The target is a predicted peroxiredoxin from Actinomycetes: MTTSETTTSETTTSRTTAGETPGKAVINLSTGLEDPERVTVAFLVAVGAAEQGRPTMMFLAKEATRVAVSGIAVGTACEGCPPLPELLDRYERAGGRYLVCPVCVQAKKLDTGNLIAGAEVGGTVPLWNWIGPGNATTFSY

The starting design is an 80-residue minibinder: QKGLYVAGYPFIKDENGKYVLEFSARAYENGKWKELQYEEKAFDKKSEYIDYFVKESEKYLKEYGFEKYLKFMKKIKERN

Computed backbone of the complex, before any changes:
């Protein structure tokens, strides 16, 4: 009798997350510098996830792709918020990554020779490959 | 209760091959963001739009008391 049911996978899985690497996070950002407060909030969430040790991916589309190309946004977007360059530095140091939508890169003719650290061009296939078989917590901005 | 946002990012226009800088500067005063400057400006060289962005951004950083962030302008010039 191979009775492993007393250590059922679902129960064991549910109880073992407390000492392990937190689950993955995906932050979808499709707003660019036309709404700097929204960009800042998205980065606050992404930095928060990455600094807690979550594997974190920002998927950048539409105007948000410009944020990864040159990293030229500076200053503060809201009272009491860290400036965006500081958030970018924190995200990088925490191991945060970006996927920059290739369709948007091509349409906007962005200079991919100057991507910020942790960024690479990639669409939904590499995104799903990065997420893998499990789930990810996602936020969209 | 002061905030400042300056932003710019280059892109290349296909038709003319020029580097177009979208520059935006906004200040937070009295509970509202207000636009200080918005413009699109085309340059023949990437270095020209980087120099322009840095010059305009440093102006606002100094005017609004954010001098400690001038280091990001230096980093941008060195990167590009």
């Amino acid at each position: 009798m191979t009775t492993s049911e007393t250590t059922t996978s679902e129960t064991t899985t549910s109880r073992t997350t407390a000492g392990e690497t937190p689950g993955k996070a995906v932050i979808n950002l499709s707003t660019g510098l036309e709404d700097p407060e929204r960009v800042t909030v998205a980065f606050l969430v992404a930095v928060g996830a990455a600094e807690q040790g979550r594997p974190t991916m920002m998927f950048l589309a539409k105007e948000a792709t410009r944020v990864a190309v040159s990293g030229i946004a500076v200053g503060t977007a809201c009272e009491g918020c860290p400036p965006l360059p500081e958030l970018l530095d924190r995200y990088e140091r925490a191991g945060g990554r970006y996927l920059v939508c290739p369709v948007c890169v091509q349409a906007k003719k962005l200079d991919t020779g100057n991507l910020i650290a942790g960024a690479e061009v990639g669409g939904t296939v590499p995104l799903w490959n990065w997420i893998g078989p499990g789930n990810a917590t996602t936020f969209s901005y | 209760q002061k905030g400042l946002y300056v932003a710019g990012y280059p892109f290349i226009k296909d038709e003319n091959g020029k580097y177009v800088l979208e520059f935006s500067a906004r200040a937070y005063e009295n509970g509202k963001w207000k636009e200080l400057q918005y413009e699109e400006k085309a340059f023949d060289k990437k270095s020209e739009y980087i120099d322009y962005f840095v010059k305009e951004s440093e102006k606002y950083l100094k005017e609004y008391g954010f001098e400690k962030y001038l280091k990001f302008m230096k980093k941008i010039k060195e990167r590009n």

In the starting model, the binder's first strand paired with the target's strand at Val74 and Thr76, with side chains reaching target Leu33, Pro36 and Arg66. The binder's helices covered target Ile72, Pro83 and Pro85. All structures and binding effects described here were computed, not measured.

## Variant 1: W33F

The short version for W33F: no predicted change in binding. Trp33, on the binder's third strand, had rested against target Ala77, while the smaller phenylalanine found no lasting partner. New contacts elsewhere, including a salt bridge from binder Arg79 to target Glu92, may have compensated. The starting design remained the current lead.

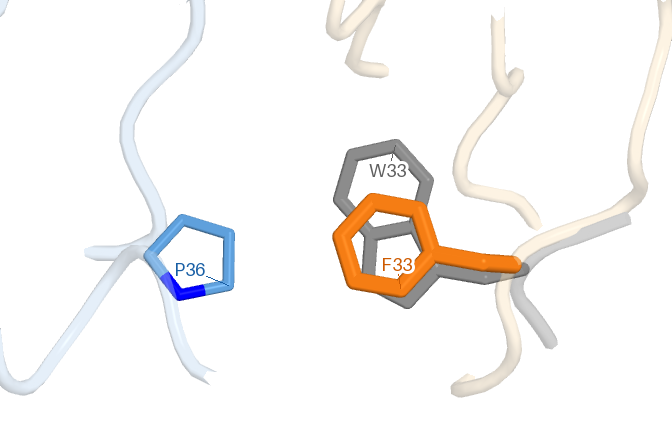
W33F near target Pro36, with the old binder overlaid on the new pose, the old side chain gray, the new one orange and the target blue. The close-ups each come from a single predicted structure, whose polar contacts are dashed; the text follows the consensus of the predictions, so the two can differ.

## Variant 2: R79Y

With R79Y, the predicted affinity fell. Arg79, on the binder's second helix, had no stable target contact, and tyrosine only grazed target Ser70. These contacts do not explain the drop.

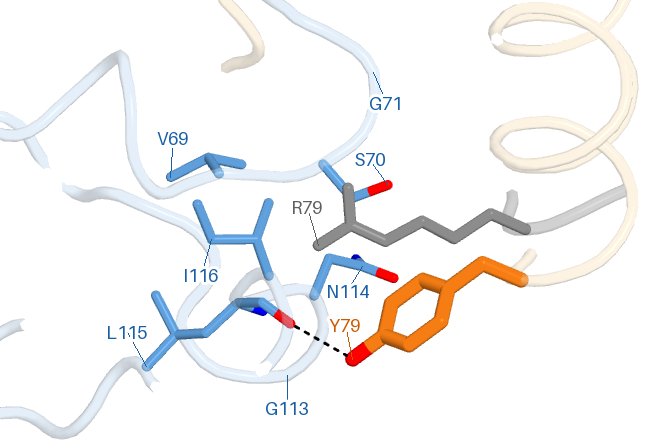
R79Y beside target Val69, Ser70 and Asn114.

## Variant 3: F72N

The binder was changed by F72N, and modelled binding weakened. Phe72, also on the binder's second helix, had leaned on target Pro85, which asparagine hardly reached. An aromatic face suits proline's nonpolar ring, and a short polar amide was probably a poor replacement.

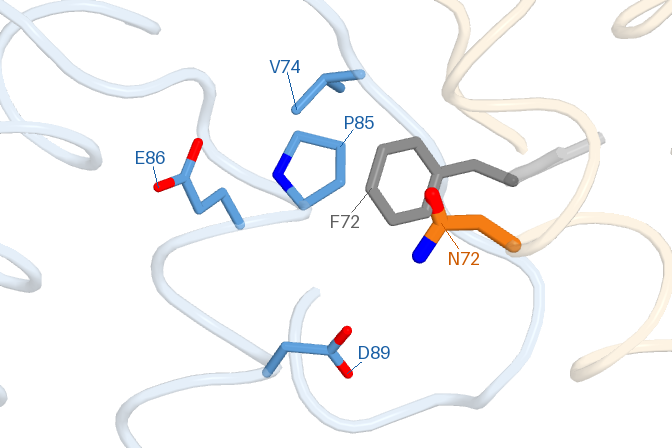
F72N with target Val74, Pro85, Glu86 and Asp89.

## Variant 4: V6K

For V6K, the prediction was worse binding. Val6, in the binder's first strand, had held target Val74 through both backbone hydrogen bonding and side-chain packing. The variant could not be placed reliably on the target, perhaps because a long, charged side chain fits badly at this nonpolar junction.

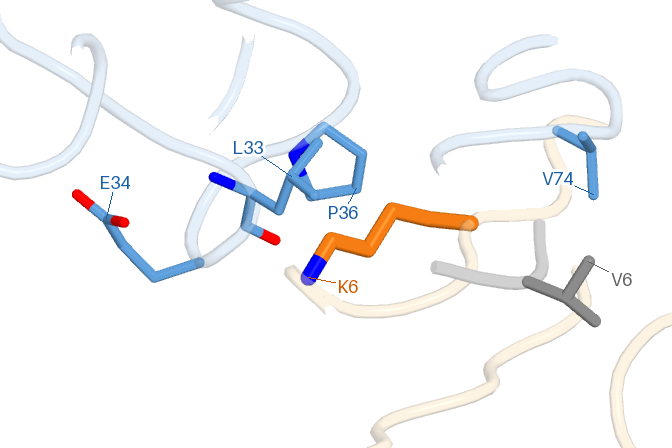
V6K overlaid on the earlier design's pose, near target Leu33, Pro36 and Val74.

## Variant 5: Y5M+K13V

With Y5M+K13V, the computed affinity stayed about where it was. Binder Tyr5 had reached from the first strand to target Leu33, Pro36 and Ala77, whereas methionine kept only Pro36. Binder loop position 13 had no steady partner before or after. The tyrosine's wider reach seemed dispensable, at least in this pairing, but neither substitution was kept.

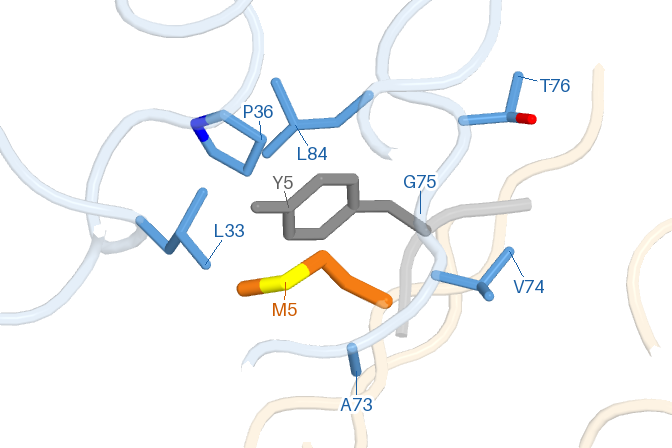
Y5M among target Leu33, Pro36 and Val74.

## Variant 6: L4S+Y9K

Next came L4S+Y9K, and predicted binding suffered. In the binder's first strand, Leu4 had made a backbone hydrogen bond to target Thr76, and Tyr9 had lain against target Leu33 and Arg66. The variant's position on the target was uncertain. Lysine could be repelled by that arginine, and serine could weaken the strand, but their effects cannot be separated.

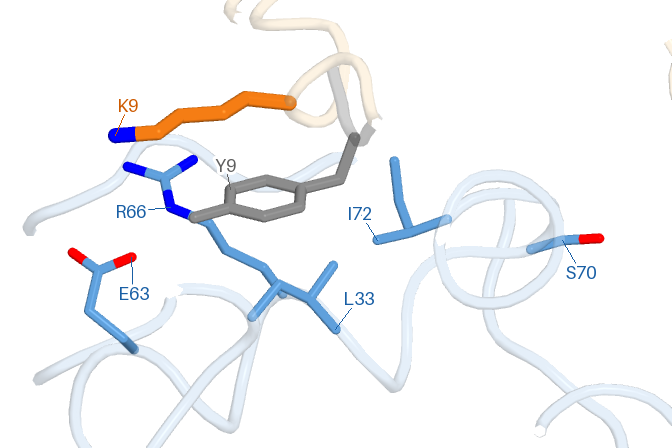
Y9K near target Leu33, Glu63 and Arg66.

## Variant 7: Y5V

The short version for Y5V: better predicted binding. Binder Val5 kept the contacts with target Leu33 and Pro36 but gave up Ala77, and binder Tyr9 lost touch with target Leu33. Added contact therefore does not explain the gain. Valine is compact and favors strand geometry, so it may have steadied the pairing strand. This variant became the current lead.

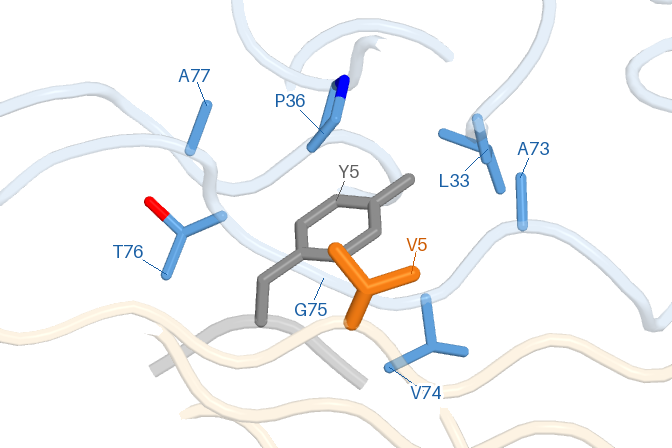
Y5V with target Leu33, Pro36 and Ala77.

## Variant 8: M73L

With M73L, the expected affinity held roughly level. In the current lead, Met73 on the binder's second helix only brushed target Val74, and leucine did the same. Exchanging nonpolar side chains at such a marginal contact apparently mattered little, and the current lead stood.

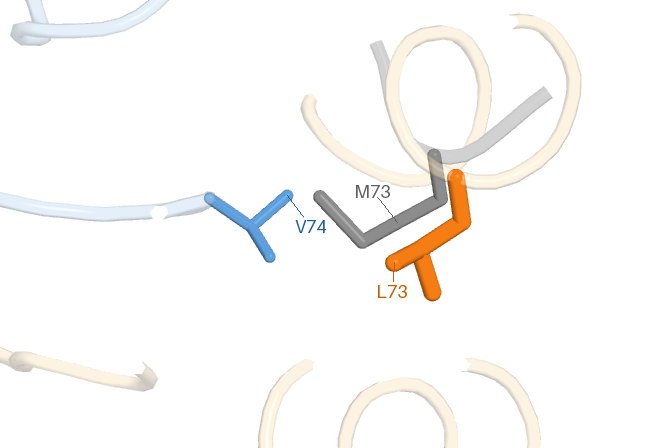
M73L beside target Val74.

## Variant 9: K2M

The binder was changed by K2M, with no net effect on modelled binding. Lys2, at the start of its first strand, had skimmed target Cys78 and Glu79, and methionine skimmed only Glu79. The positive charge seemed to contribute little despite its acidic neighbor. The substitution was not kept.

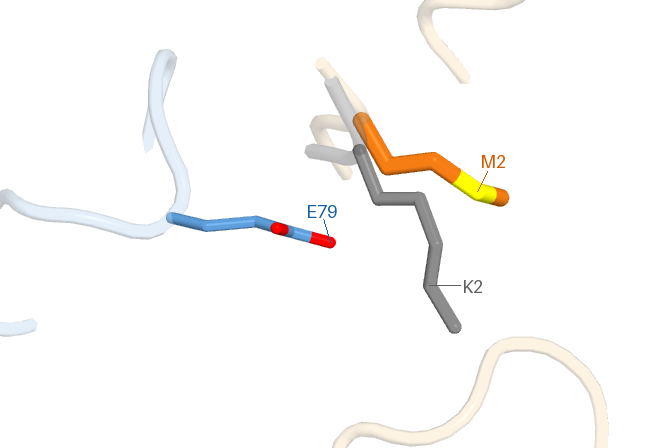
K2M beside target Glu79.

## Variant 10: F11L+I12L

For F11L+I12L, the prediction was much better binding. In the binder loop after the first strand, Phe11 had made only glancing contact with target Lys108, Lys109 and Asp111. Leucine there settled against target Leu110, a natural nonpolar match. Binder Leu12 retained the backbone hydrogen bond to target Lys109 and added packing against Lys109 and Leu110.

Farther away, binder Trp33 gained a hydrogen bond to target Glu37. A better-seated loop is a plausible explanation, though this comparison alone could not divide the credit. Both substitutions joined Y5V in the current lead.

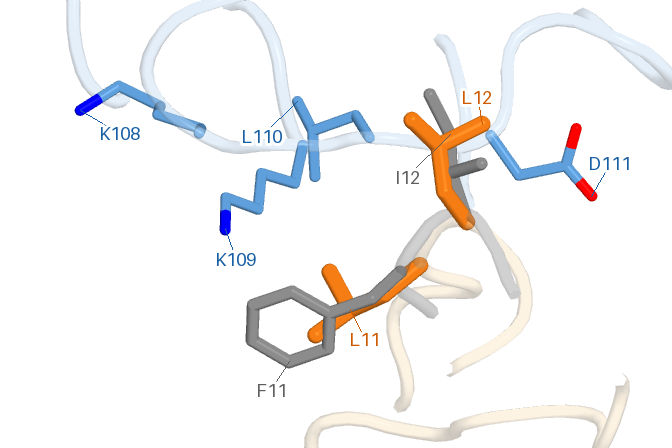
F11L+I12L against target Lys108, Lys109, Leu110 and Asp111.

## Variant 11: K2R+L4W

With K2R+L4W, the predicted affinity fell sharply. Binder Arg2 pressed against target Glu79, which lysine had only brushed. Binder Leu4 had made a backbone hydrogen bond to target Ala77, whereas tryptophan spread over a patch including target Pro36, Glu37, Ala77 and Cys81.

The binder shifted and formed new backbone bonds along the strand, but its Val5 lost target Leu33 and Pro36, and its Pro10 lost a backbone bond to target Asp111. The bulky ring may have won local contact at the expense of the overall fit.

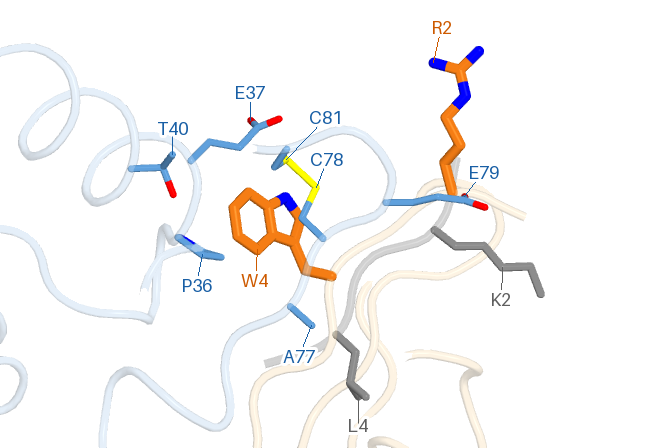
K2R+L4W with target Pro36, Glu37, Ala77, Glu79 and Cys81.

## Variant 12: L4D+V5Y

The binder received L4D+V5Y, and computed binding was badly impaired. Its Leu4 had paired with the backbone of target Ala77, and its Val5 had touched target Leu33 and Pro36. No dependable arrangement emerged for the variant. Aspartate is a poor strand former, and restoring tyrosine undid an earlier gain, so both may have contributed.

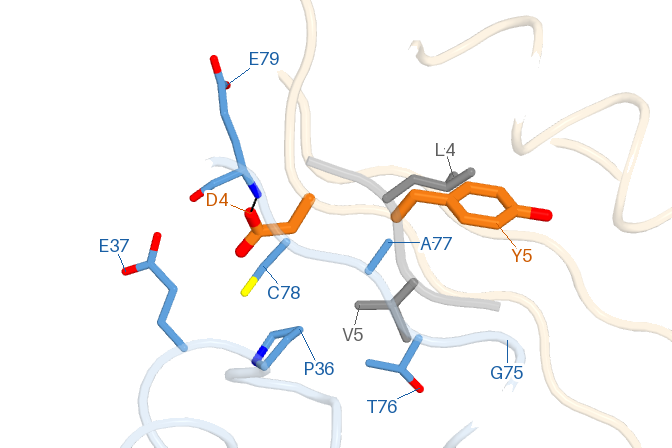
L4D+V5Y near target Pro36, Glu37, Ala77 and Glu79.

## Variant 13: L12I+M73L

The short version for L12I+M73L: stronger predicted binding. Binder Ile12 kept its backbone bond and packing with target Lys109 but let go of Leu110. Binder position 73 lost a faint contact with target Gly75. Meanwhile, binder Pro10 and Leu11 gained packing against target Asn114 and Lys109, respectively, and binder Arg26 hydrogen-bonded to the backbone of target Glu34.

This became the current lead. It differed from variant 8 only by F11L, which points to binder Leu11 as the source of its advantage over that design.

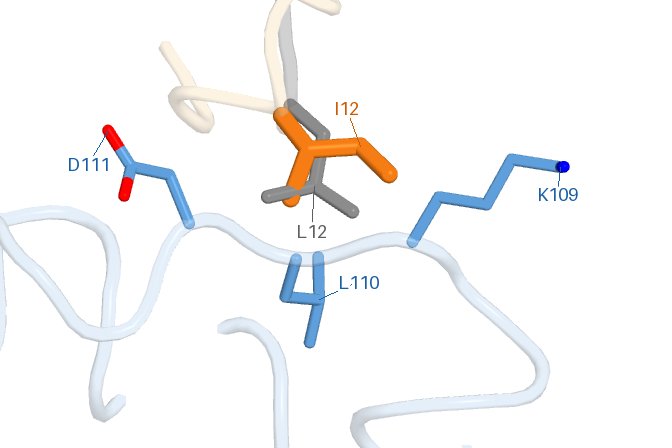
L12I beside target Lys109, Leu110 and Asp111.

## Variant 14: E22Y+F72S

With E22Y+F72S, the modelled affinity dropped steeply. Glu22, on the binder's second strand, had formed a salt bridge with target Arg66, which the uncharged tyrosine scarcely contacted. Binder Phe72 had covered target Pro83 and Pro85, while serine merely grazed Val74 and Pro85. The binder's first helix also lost contacts with target Ala73 and Asn114. Either substitution could be responsible, although the loss of the ring echoed F72N.

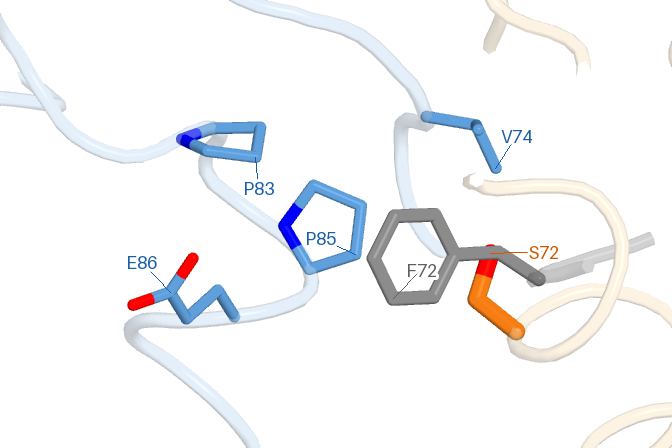
F72S with target Val74, Pro83, Pro85 and Glu86.

## Variant 15: Y9R+R26K

The binder was changed by Y9R+R26K, and a large loss in predicted binding followed. Binder Arg9 kept tyrosine's contacts with target Arg66 and Ser70 and added a hydrogen bond to the Arg66 backbone, but it brought like charges together. On the binder's second strand, Arg26 had bonded to the backbones of target Leu33 and Glu34, whereas lysine reached only Leu33. Charge repulsion, the loss of arginine's forked hydrogen-bonding group at position 26, or both could explain the result.

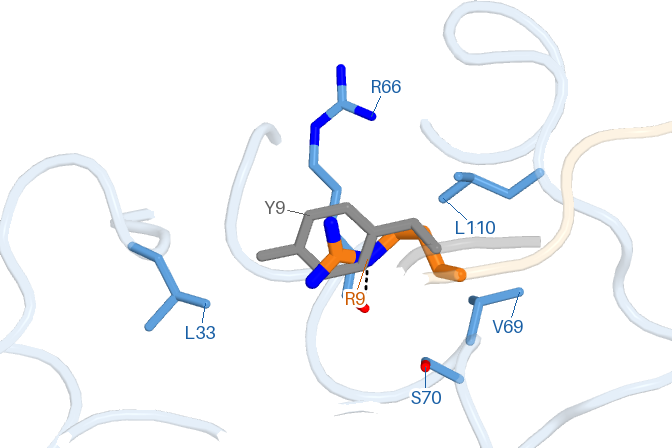
Y9R near target Leu33, Arg66 and Ser70.

## Variant 16: I12A

The short version for I12A: weaker expected binding. Alanine preserved the binder loop's backbone bond to target Lys109 but lost the packing against it, and a new contact between binder Val6 and target Val74 did not make up the difference. This position seems to need a larger nonpolar side chain, so the current lead stood.

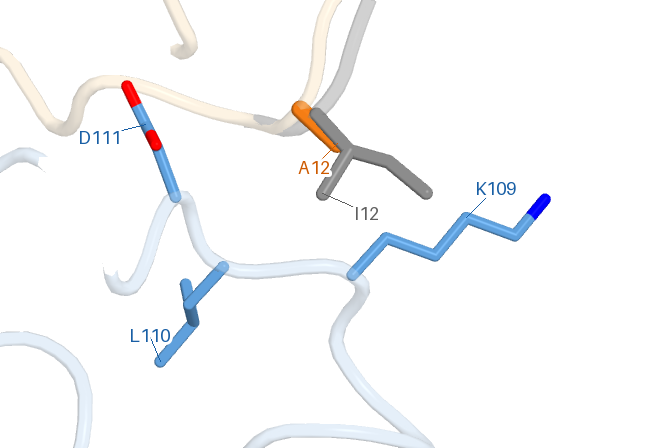
I12A beside target Lys109, Leu110 and Asp111.

## What this target wants

The best design was variant 13, which carried Y5V+F11L+M73L and was predicted to bind far better than the start: QKGLVVAGYPLIKDENGKYVLEFSARAYENGKWKELQYEEKAFDKKSEYIDYFVKESEKYLKEYGFEKYLKFLKKIKERN

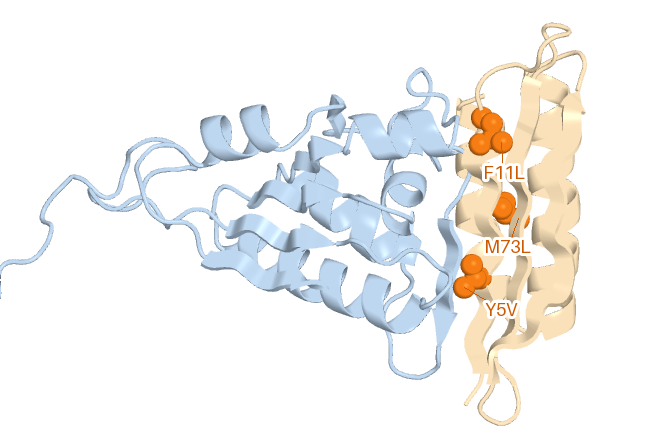
The final complex, with the target pale blue, the binder pale orange and the side chains that differ from the start as orange spheres.

The predictions favor an interface built on the binder's first strand and the loop after it. They prefer a compact valine at position 5 against target Leu33 and Pro36, leucine at 11 against target Lys109 and Leu110, and isoleucine or a similarly sized side chain at 12. Backbone hydrogen bonds from binder Pro10 and Ile12 fasten this segment to target Asp111 and Lys109.

Around that core, the models favor keeping binder Phe72 over target Pro83 and Pro85. They also support binder Tyr9 and the acidic Glu22 beside target Arg66, and binder Arg26 against the backbone of target Leu33 and Glu34, though these three were only changed in paired substitutions. Binder positions 2, 33 and 73 tolerated the single substitutions tried.

The predictions argue against a charge at binder position 6, a small polar residue at 72, alanine at 12 and tyrosine at 79. Binder Leu4 is also best left alone, since every pair that made it polar, charged or bulky fared worse.